# Reading an antibody interface with Cas2e

The target is Cas2e, a bacterial type I-E CRISPR-associated endoribonuclease: MALVVVVTRDVADRFRGYLASVMLEVSTGVYVAPRMNKGVRERTWSVLAEWHRCEPRGSVAMVWRERTRSGVSGSRSWGRR

The starting binder is an antibody Fv: VH: EVQLVESGGGLVKPGGSLKLSCTASGFTFSLYYMSWVRQTPEKRLEWVAFINGLSTLIYYPDTVKGRFTISRDNAENTLYLQMSSLKSEDTAIYYCAREEYLAPGYWGLGTTLTVSS VL: DIQMTQSPSSLSASLGGRVTITCKASQDIGSYLAWYQHKPGKGPRLLIHYASKLMPGIPSRFSGSGSGRDYSFSISNLEPEDVATYYCLQNDSYQSFGAGTKLELK

Modelled complex:
Amino acid sequence: MALVVVVTRDVADRFRGYLASVMLEVSTGVYVAPRMNKGVRERTWSVLAEWHRCEPRGSVAMVWRERTRSGVSGSRSWGRR
Amino acid sequence: EVQLVESGGGLVKPGGSLKLSCTASGFTFSLYYMSWVRQTPEKRLEWVAFINGLSTLIYYPDTVKGRFTISRDNAENTLYLQMSSLKSEDTAIYYCAREEYLAPGYWGLGTTLTVSS
Amino acid sequence: DIQMTQSPSSLSASLGGRVTITCKASQDIGSYLAWYQHKPGKGPRLLIHYASKLMPGIPSRFSGSGSGRDYSFSISNLEPEDVATYYCLQNDSYQSFGAGTKLELK
């Protein structure tokens, strides 16, 4: 399990509602999961990506710590950062 | 008015095969994870499979892996479960579900599979 | 493989009362836990997800709490329509259900 952070900007309300339902909203548009495993992370991203294809507006960035190499973080994103 | 209607259940002998279908309406089918969950005669609920919208993430528990295949046809709004090498332990009511927040959220009424000699 | 130990297996309570059901996971599940109500002849109904978040339309007399491995579900002001079997589900690592709790009214 690892810390996962998602930052959104100008996304439709359903993206923010979904993220608030599976993560902790720590600031407007900023979501944190202190202990999210890879499976939950991948499933969460799959939902957001599919919704983006149907409603492509705003931006989402997801960042987490990768333990495969010293200090490396993983990330995924769409839209302008 | 999310609706999920399962069909294809019946009586099958051990070692047999059967394909279940679930027709979905009232939502954009391709945007949602779908799952199969079964209820045994002992009233236990057991997750059987789930699949994401584009069929790129597909998962099974060890109890059915290699014997069951979940699939979907997004053009026909239909979810499938192909079951083979059926055992008496597979006797159950099989529910189709749309996932909400990574958990089965809206469920159909189920279709019954009985595996017996 | 995450095992969910749900207790009690059955319980009986009076109208207007309060009941509590617990689930213990075999490992930390990060609050990825849901609660279901199941009545005969119907599909299960999702009540609570992420340990404590009520689904839209679910009365606030239903509640969930917990973290790590230990989770609780409560119903207050029991009504006749609450007669059902209740299940927990972990959705942290694949999915697995508790064995269920059958609720009856006295």

The site includes two helical stretches of the target, around Tyr18–Val22 and Val40–Cys54, and a loop carrying Arg35 and Asn37. Binder residues are marked VH or VL, and unmarked residues belong to the target. Numbering runs sequentially along each chain. Every structure and binding outcome here is computed rather than measured.

## VH Leu54Gly

VH Leu54, in CDR-H2, rests against Glu50. Does removing its side chain make the association less stable?

No, predicted stability rises, and this mutant becomes the parent for further edits. Glycine only grazes Glu50, so the gain may come from relieving crowding beside a charged group.

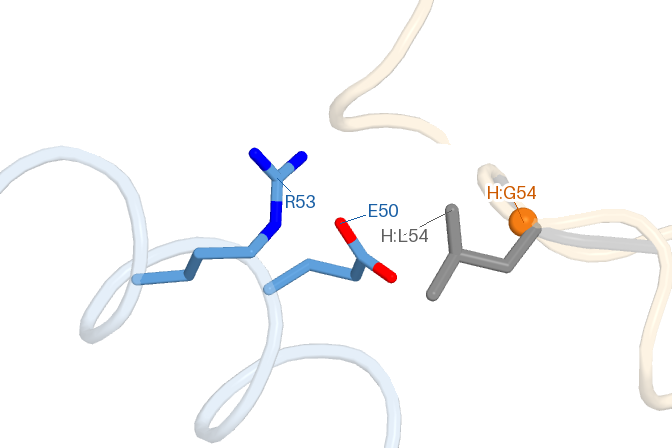
VH Leu54Gly is shown with the old side chain gray, the new residue orange, and target Glu50 and Arg53 blue. Only one of the repeated predictions is pictured each time, with dashes for its possible hydrogen bonds; the text goes by what most predictions agree on, which may be fewer bonds.

## VH Tyr101Val

VH Tyr101, in CDR-H3, lies against Tyr18 and Ser21. Might valine make this a weaker binder?

Yes, a far weaker one is predicted, and the parent stays. No reliable binding arrangement emerges, perhaps because a short, branched side chain cannot replace the broad ring.

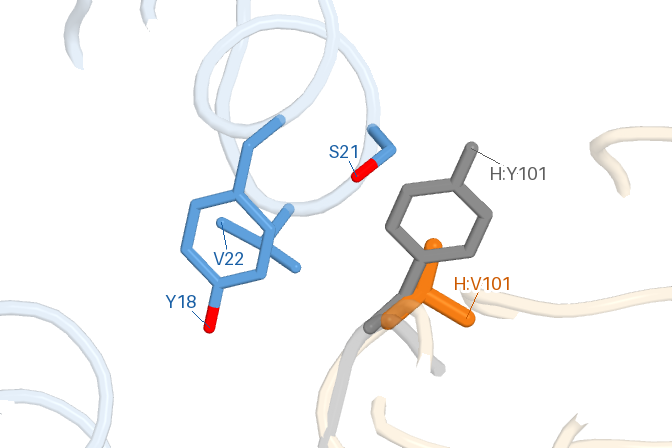
VH Tyr101Val is shown near target Tyr18, Ser21 and Val22.

## VL Asp92Ser

VL Asp92, in CDR-L3, hydrogen-bonds to Asn37 through both backbone and side chain. Does serine bind better?

Yes, predicted binding goes up, and the edit is kept. Both bonds persist, so the contacts alone do not explain the gain. A neutral hydroxyl may cost less to withdraw from water than a carboxylate.

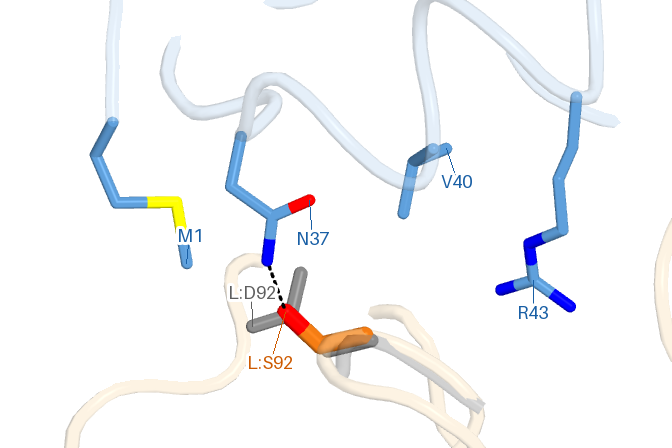
VL Asp92Ser is shown near target Met1, Asn37, Val40 and Arg43.

## VH Leu31Ser

VH Leu31, in CDR-H1, nestles against Trp51 and Cys54, and its backbone hydrogen-bonds to Trp51. Does serine destabilize the complex?

Yes, the modelled association is less stable, so leucine stays. Serine keeps only a glancing contact with Trp51, suggesting that this patch needs nonpolar bulk.

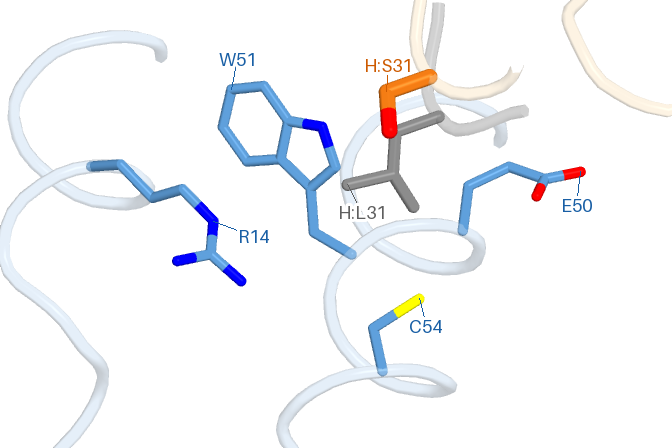
VH Leu31Ser is shown near target Arg14, Glu50, Trp51 and Cys54.

## VH Ser30Leu + VL Tyr50Trp

VH Ser30, in CDR-H1, hardly reaches Glu50, while VL Tyr50, in CDR-L2, covers Val22, Met23 and Leu24. Would enlarging both weaken the binder?

Yes, it is predicted to be much weaker, and neither edit is kept. The leucine meets Cys54, and the tryptophan retains all three partners. These contacts neither explain the loss nor show which edit causes it.

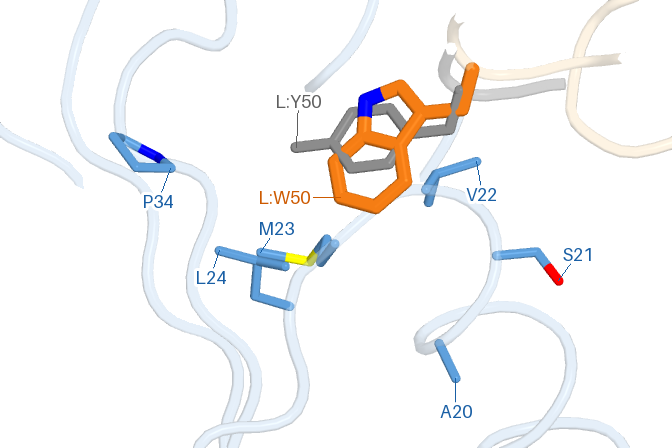
VL Tyr50Trp is shown near target residues including Val22, Met23 and Leu24.

## VL Tyr32Arg + VL Tyr50Thr

VL Tyr32, in CDR-L1, hydrogen-bonds to the Val22 backbone and leans on Met36 and Val40. VL Tyr50 covers Val22 through Leu24. Do arginine and threonine improve binding?

No, computed binding is far worse, and the parent stands. The mutant cannot be placed with confidence. Losing two rings from largely nonpolar surfaces is a plausible cause, though their separate effects are unknown.

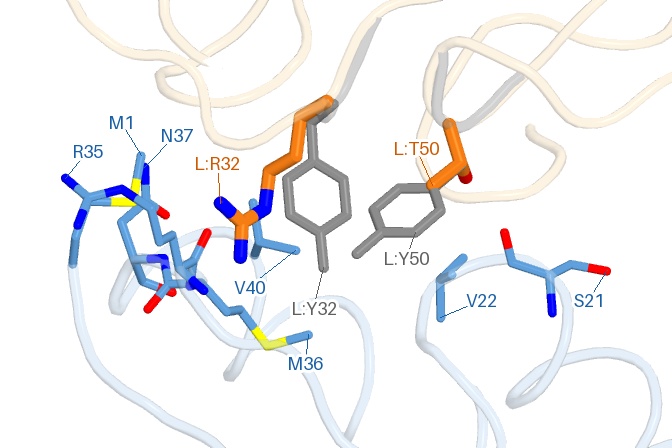
VL Tyr32Arg + VL Tyr50Thr is laid onto the parent's pose near target residues including Val22, Met36 and Val40.

## VH Ser30His

VH Ser30 sits at the rim, just brushing Glu50. Does histidine make the association less stable?

No, predicted stability is about the same, and serine stays. Histidine only skims Glu50 and Cys54, probably too lightly to matter.

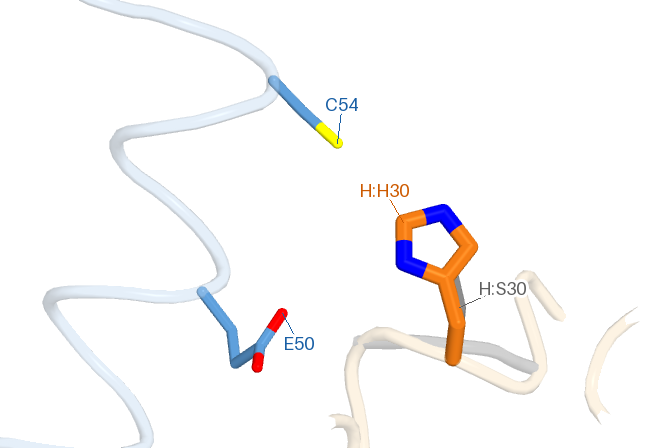
VH Ser30His is shown near target Glu50 and Cys54.

## VL Tyr50Lys + VL Ser92Ile

VL Tyr50 lies across Val22 through Leu24, and VL Ser92 hydrogen-bonds to Asn37. Might lysine and isoleucine give a weaker binder?

Yes, far weaker in the prediction, so both are dropped. No dependable pose emerges. Lysine brings charge to a nonpolar patch and isoleucine lacks a hydrogen-bonding side chain, so either could be responsible.

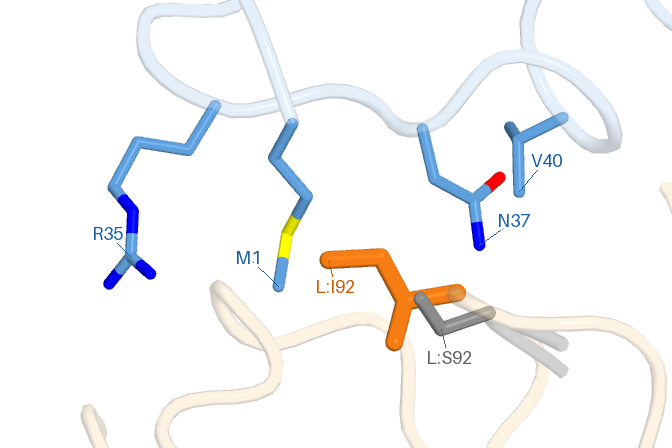
VL Ser92Ile is shown near target Met1, Arg35, Asn37 and Val40.

## VH Leu102Phe

VH Leu102, in CDR-H3, fits against Val22 and Arg43, bridging the helical stretches. Does phenylalanine bind better?

No, predicted binding falls sharply, and leucine remains. The ring reaches Tyr18, Val40, Arg43, Thr44 and Val47 but leaves Val22. VH Asn52 gains a hydrogen bond to Glu50, while VL His49 loses its bond to the Ser21 backbone and VL Tyr50 loses Leu24. The added bulk may shift VL out of place.

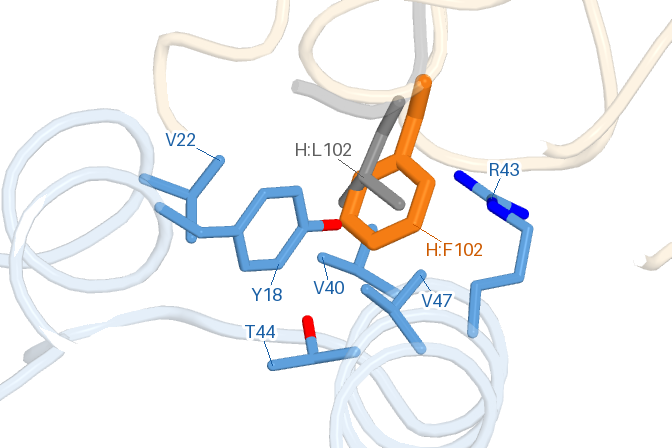
VH Leu102Phe is shown near target Tyr18, Val22, Val40, Arg43, Thr44 and Val47.

## VH Leu31Ile + VL Asp28Ser

VH Leu31 contacts Trp51 and Cys54, while VL Asp28, in CDR-L1, forms a salt bridge with Arg35. Do isoleucine and serine destabilize the association?

Yes, modelled stability drops steeply, and the parent is retained. The new contacts are uncertain. Serine cannot form the salt bridge, and isoleucine branches nearer the backbone, but neither effect is isolated.

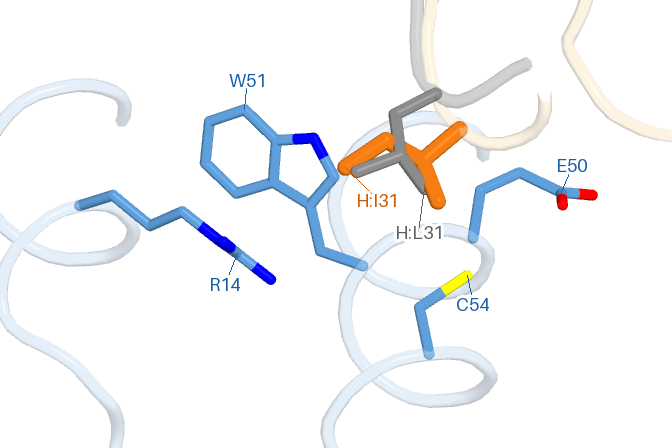
VH Leu31Ile is shown near target Arg14, Glu50, Trp51 and Cys54.

## VL Tyr94Phe

VL Tyr94, in CDR-L3, scarcely meets Arg43. Would removing its hydroxyl weaken the binder?

It is predicted to be roughly equivalent, and tyrosine stays. Phenylalanine makes no lasting target contact, and VL Lys53 no longer rests on Ser21. The hydroxyl seems to contribute little.

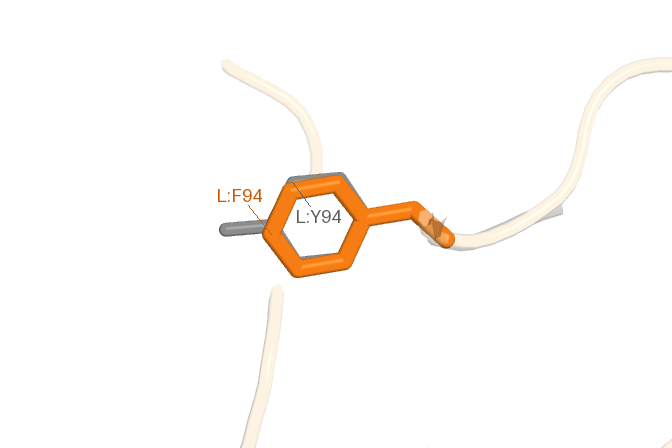
VL Tyr94Phe is shown with no target residue close enough to draw.

## VH Leu102Thr

VH Leu102 spans Val22 and Arg43. Does the smaller, polar threonine improve binding?

No, expected binding is far worse, and the edit is discarded. The mutant has no trustworthy pose. Together with the phenylalanine result, this suggests that the spot needs a nonpolar side chain of leucine's size and shape.

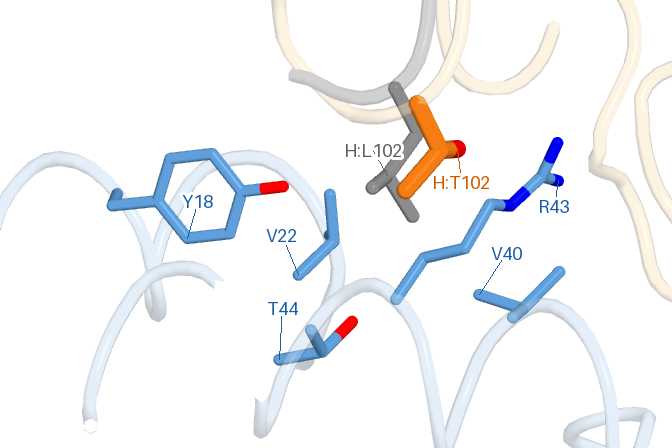
VH Leu102Thr is shown near target Tyr18, Val22, Val40, Arg43 and Thr44.

## VL Tyr32Leu

VL Tyr32 bonds to the Val22 backbone while touching Met36 and Val40. Does leucine make the complex less stable?

Yes, predicted stability is much lower, so tyrosine remains. The binding geometry is unresolved. Nonpolar character alone appears insufficient without the ring, its hydroxyl or both.

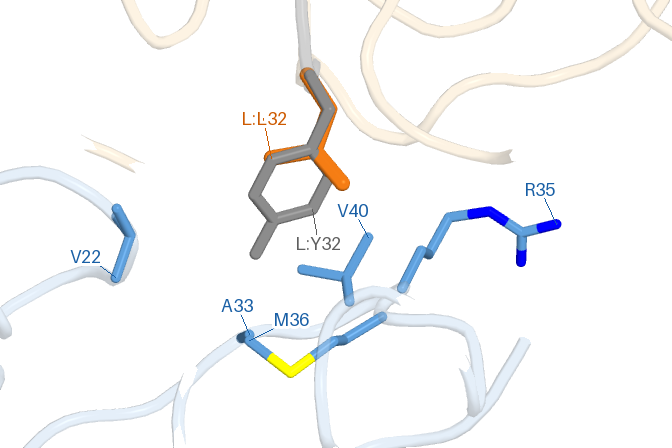
VL Tyr32Leu is laid onto the parent's pose near target Val22, Ala33, Arg35, Met36 and Val40.

## VL Tyr32Val + VL Asn91Arg

VL Tyr32 engages Val22, Met36 and Val40, while VL Asn91, in CDR-L3, grazes Val40 and Arg43. Might valine and arginine make a weaker binder?

Yes, the computed loss is large, and neither is kept. No convincing placement emerges. Losing tyrosine may be enough, as the leucine mutant suggests, though the added arginine could also repel Arg43.

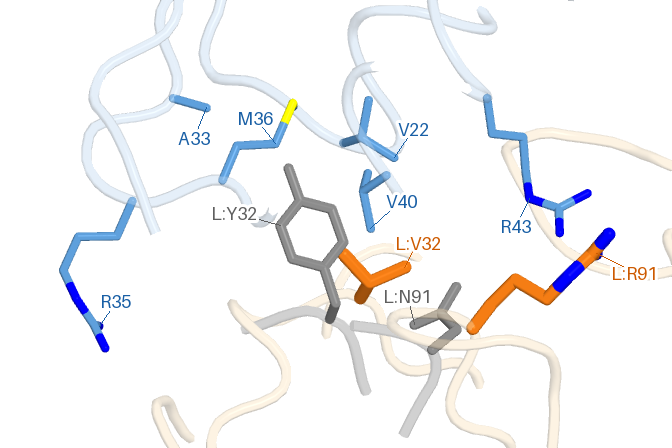
VL Tyr32Val + VL Asn91Arg is shown near target residues including Val22, Met36, Val40 and Arg43.

## VL His49Tyr

VL His49, a framework residue, touches Ser21 and hydrogen-bonds to its backbone. Does tyrosine bind better?

No, predicted binding is much worse, and histidine stays. Tyrosine still touches Ser21 but loses the bond, and VL Lys53 stops packing there. The longer side chain probably cannot reproduce histidine's bonding geometry.

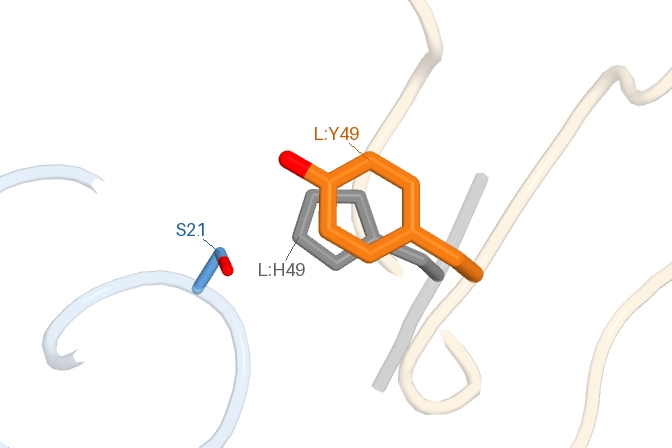
VL His49Tyr is shown near target Ser21.

## VH Tyr33Gln + VL Ser93Asp

VH Tyr33, in CDR-H1, lies along Arg43, Ser46 and Val47, while VL Ser93, in CDR-L3, brushes Asn37. Do glutamine and aspartate make the association less stable?

No, the modelled association becomes more stable, and both are kept. Glutamine hydrogen-bonds to the Arg43 backbone and touches Val47, while aspartate only brushes Asn37. Elsewhere, VH Leu57 now meets Glu42, and VH Tyr59 bonds to Glu42 and rests on Arg43. The slimmer glutamine may let CDR-H2 approach, and aspartate may complement nearby positive charge, but neither edit can take sole credit.

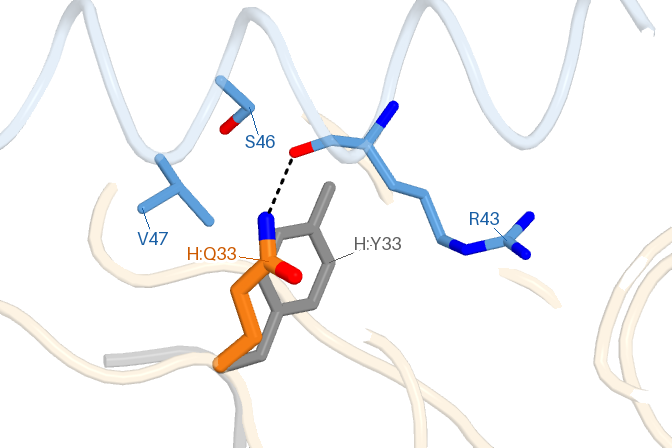
VH Tyr33Gln is shown near target Arg43, Ser46 and Val47.

## What Cas2e wants from a binder

The best design carries VH Tyr33Gln + VH Leu54Gly + VL Asp92Ser + VL Ser93Asp. It has a confidently modelled interface and is predicted to bind far better than the starting Fv.

Its sequence is: VH: EVQLVESGGGLVKPGGSLKLSCTASGFTFSLYQMSWVRQTPEKRLEWVAFINGGSTLIYYPDTVKGRFTISRDNAENTLYLQMSSLKSEDTAIYYCAREEYLAPGYWGLGTTLTVSS VL: DIQMTQSPSSLSASLGGRVTITCKASQDIGSYLAWYQHKPGKGPRLLIHYASKLMPGIPSRFSGSGSGRDYSFSISNLEPEDVATYYCLQNSDYQSFGAGTKLELK

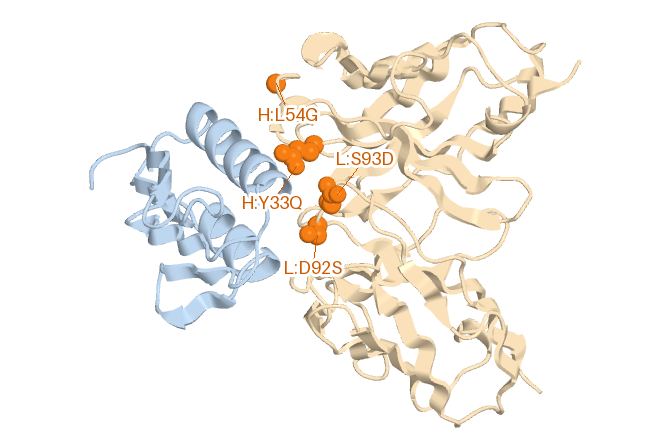
The final complex shows the target pale blue and the binder pale orange, with side chains that differ from the start as orange spheres.

Around target Tyr18–Leu24, the predictions favor aromatic VH Tyr101, medium-sized nonpolar VH Leu102, and VL Tyr32 and VL His49 hydrogen-bonded to the target backbone. Against Trp51 and Cys54, they favor nonpolar VH Leu31. Keeping VL Tyr50 and the VL Asp28 salt bridge also looks prudent, although both are changed only in pairs.

Small residues are favored at VH Gly54, whose backbone bonds to Glu50 in the final model, and at VL Ser92, a neutral partner for Asn37. Polar VH Gln33 and acidic VL Asp93 are favored as a pair. The predictions argue against replacing the central tyrosines with nonaromatic residues, resizing VH Leu102, or adding bulk at the expense of a hydrogen bond to the target backbone.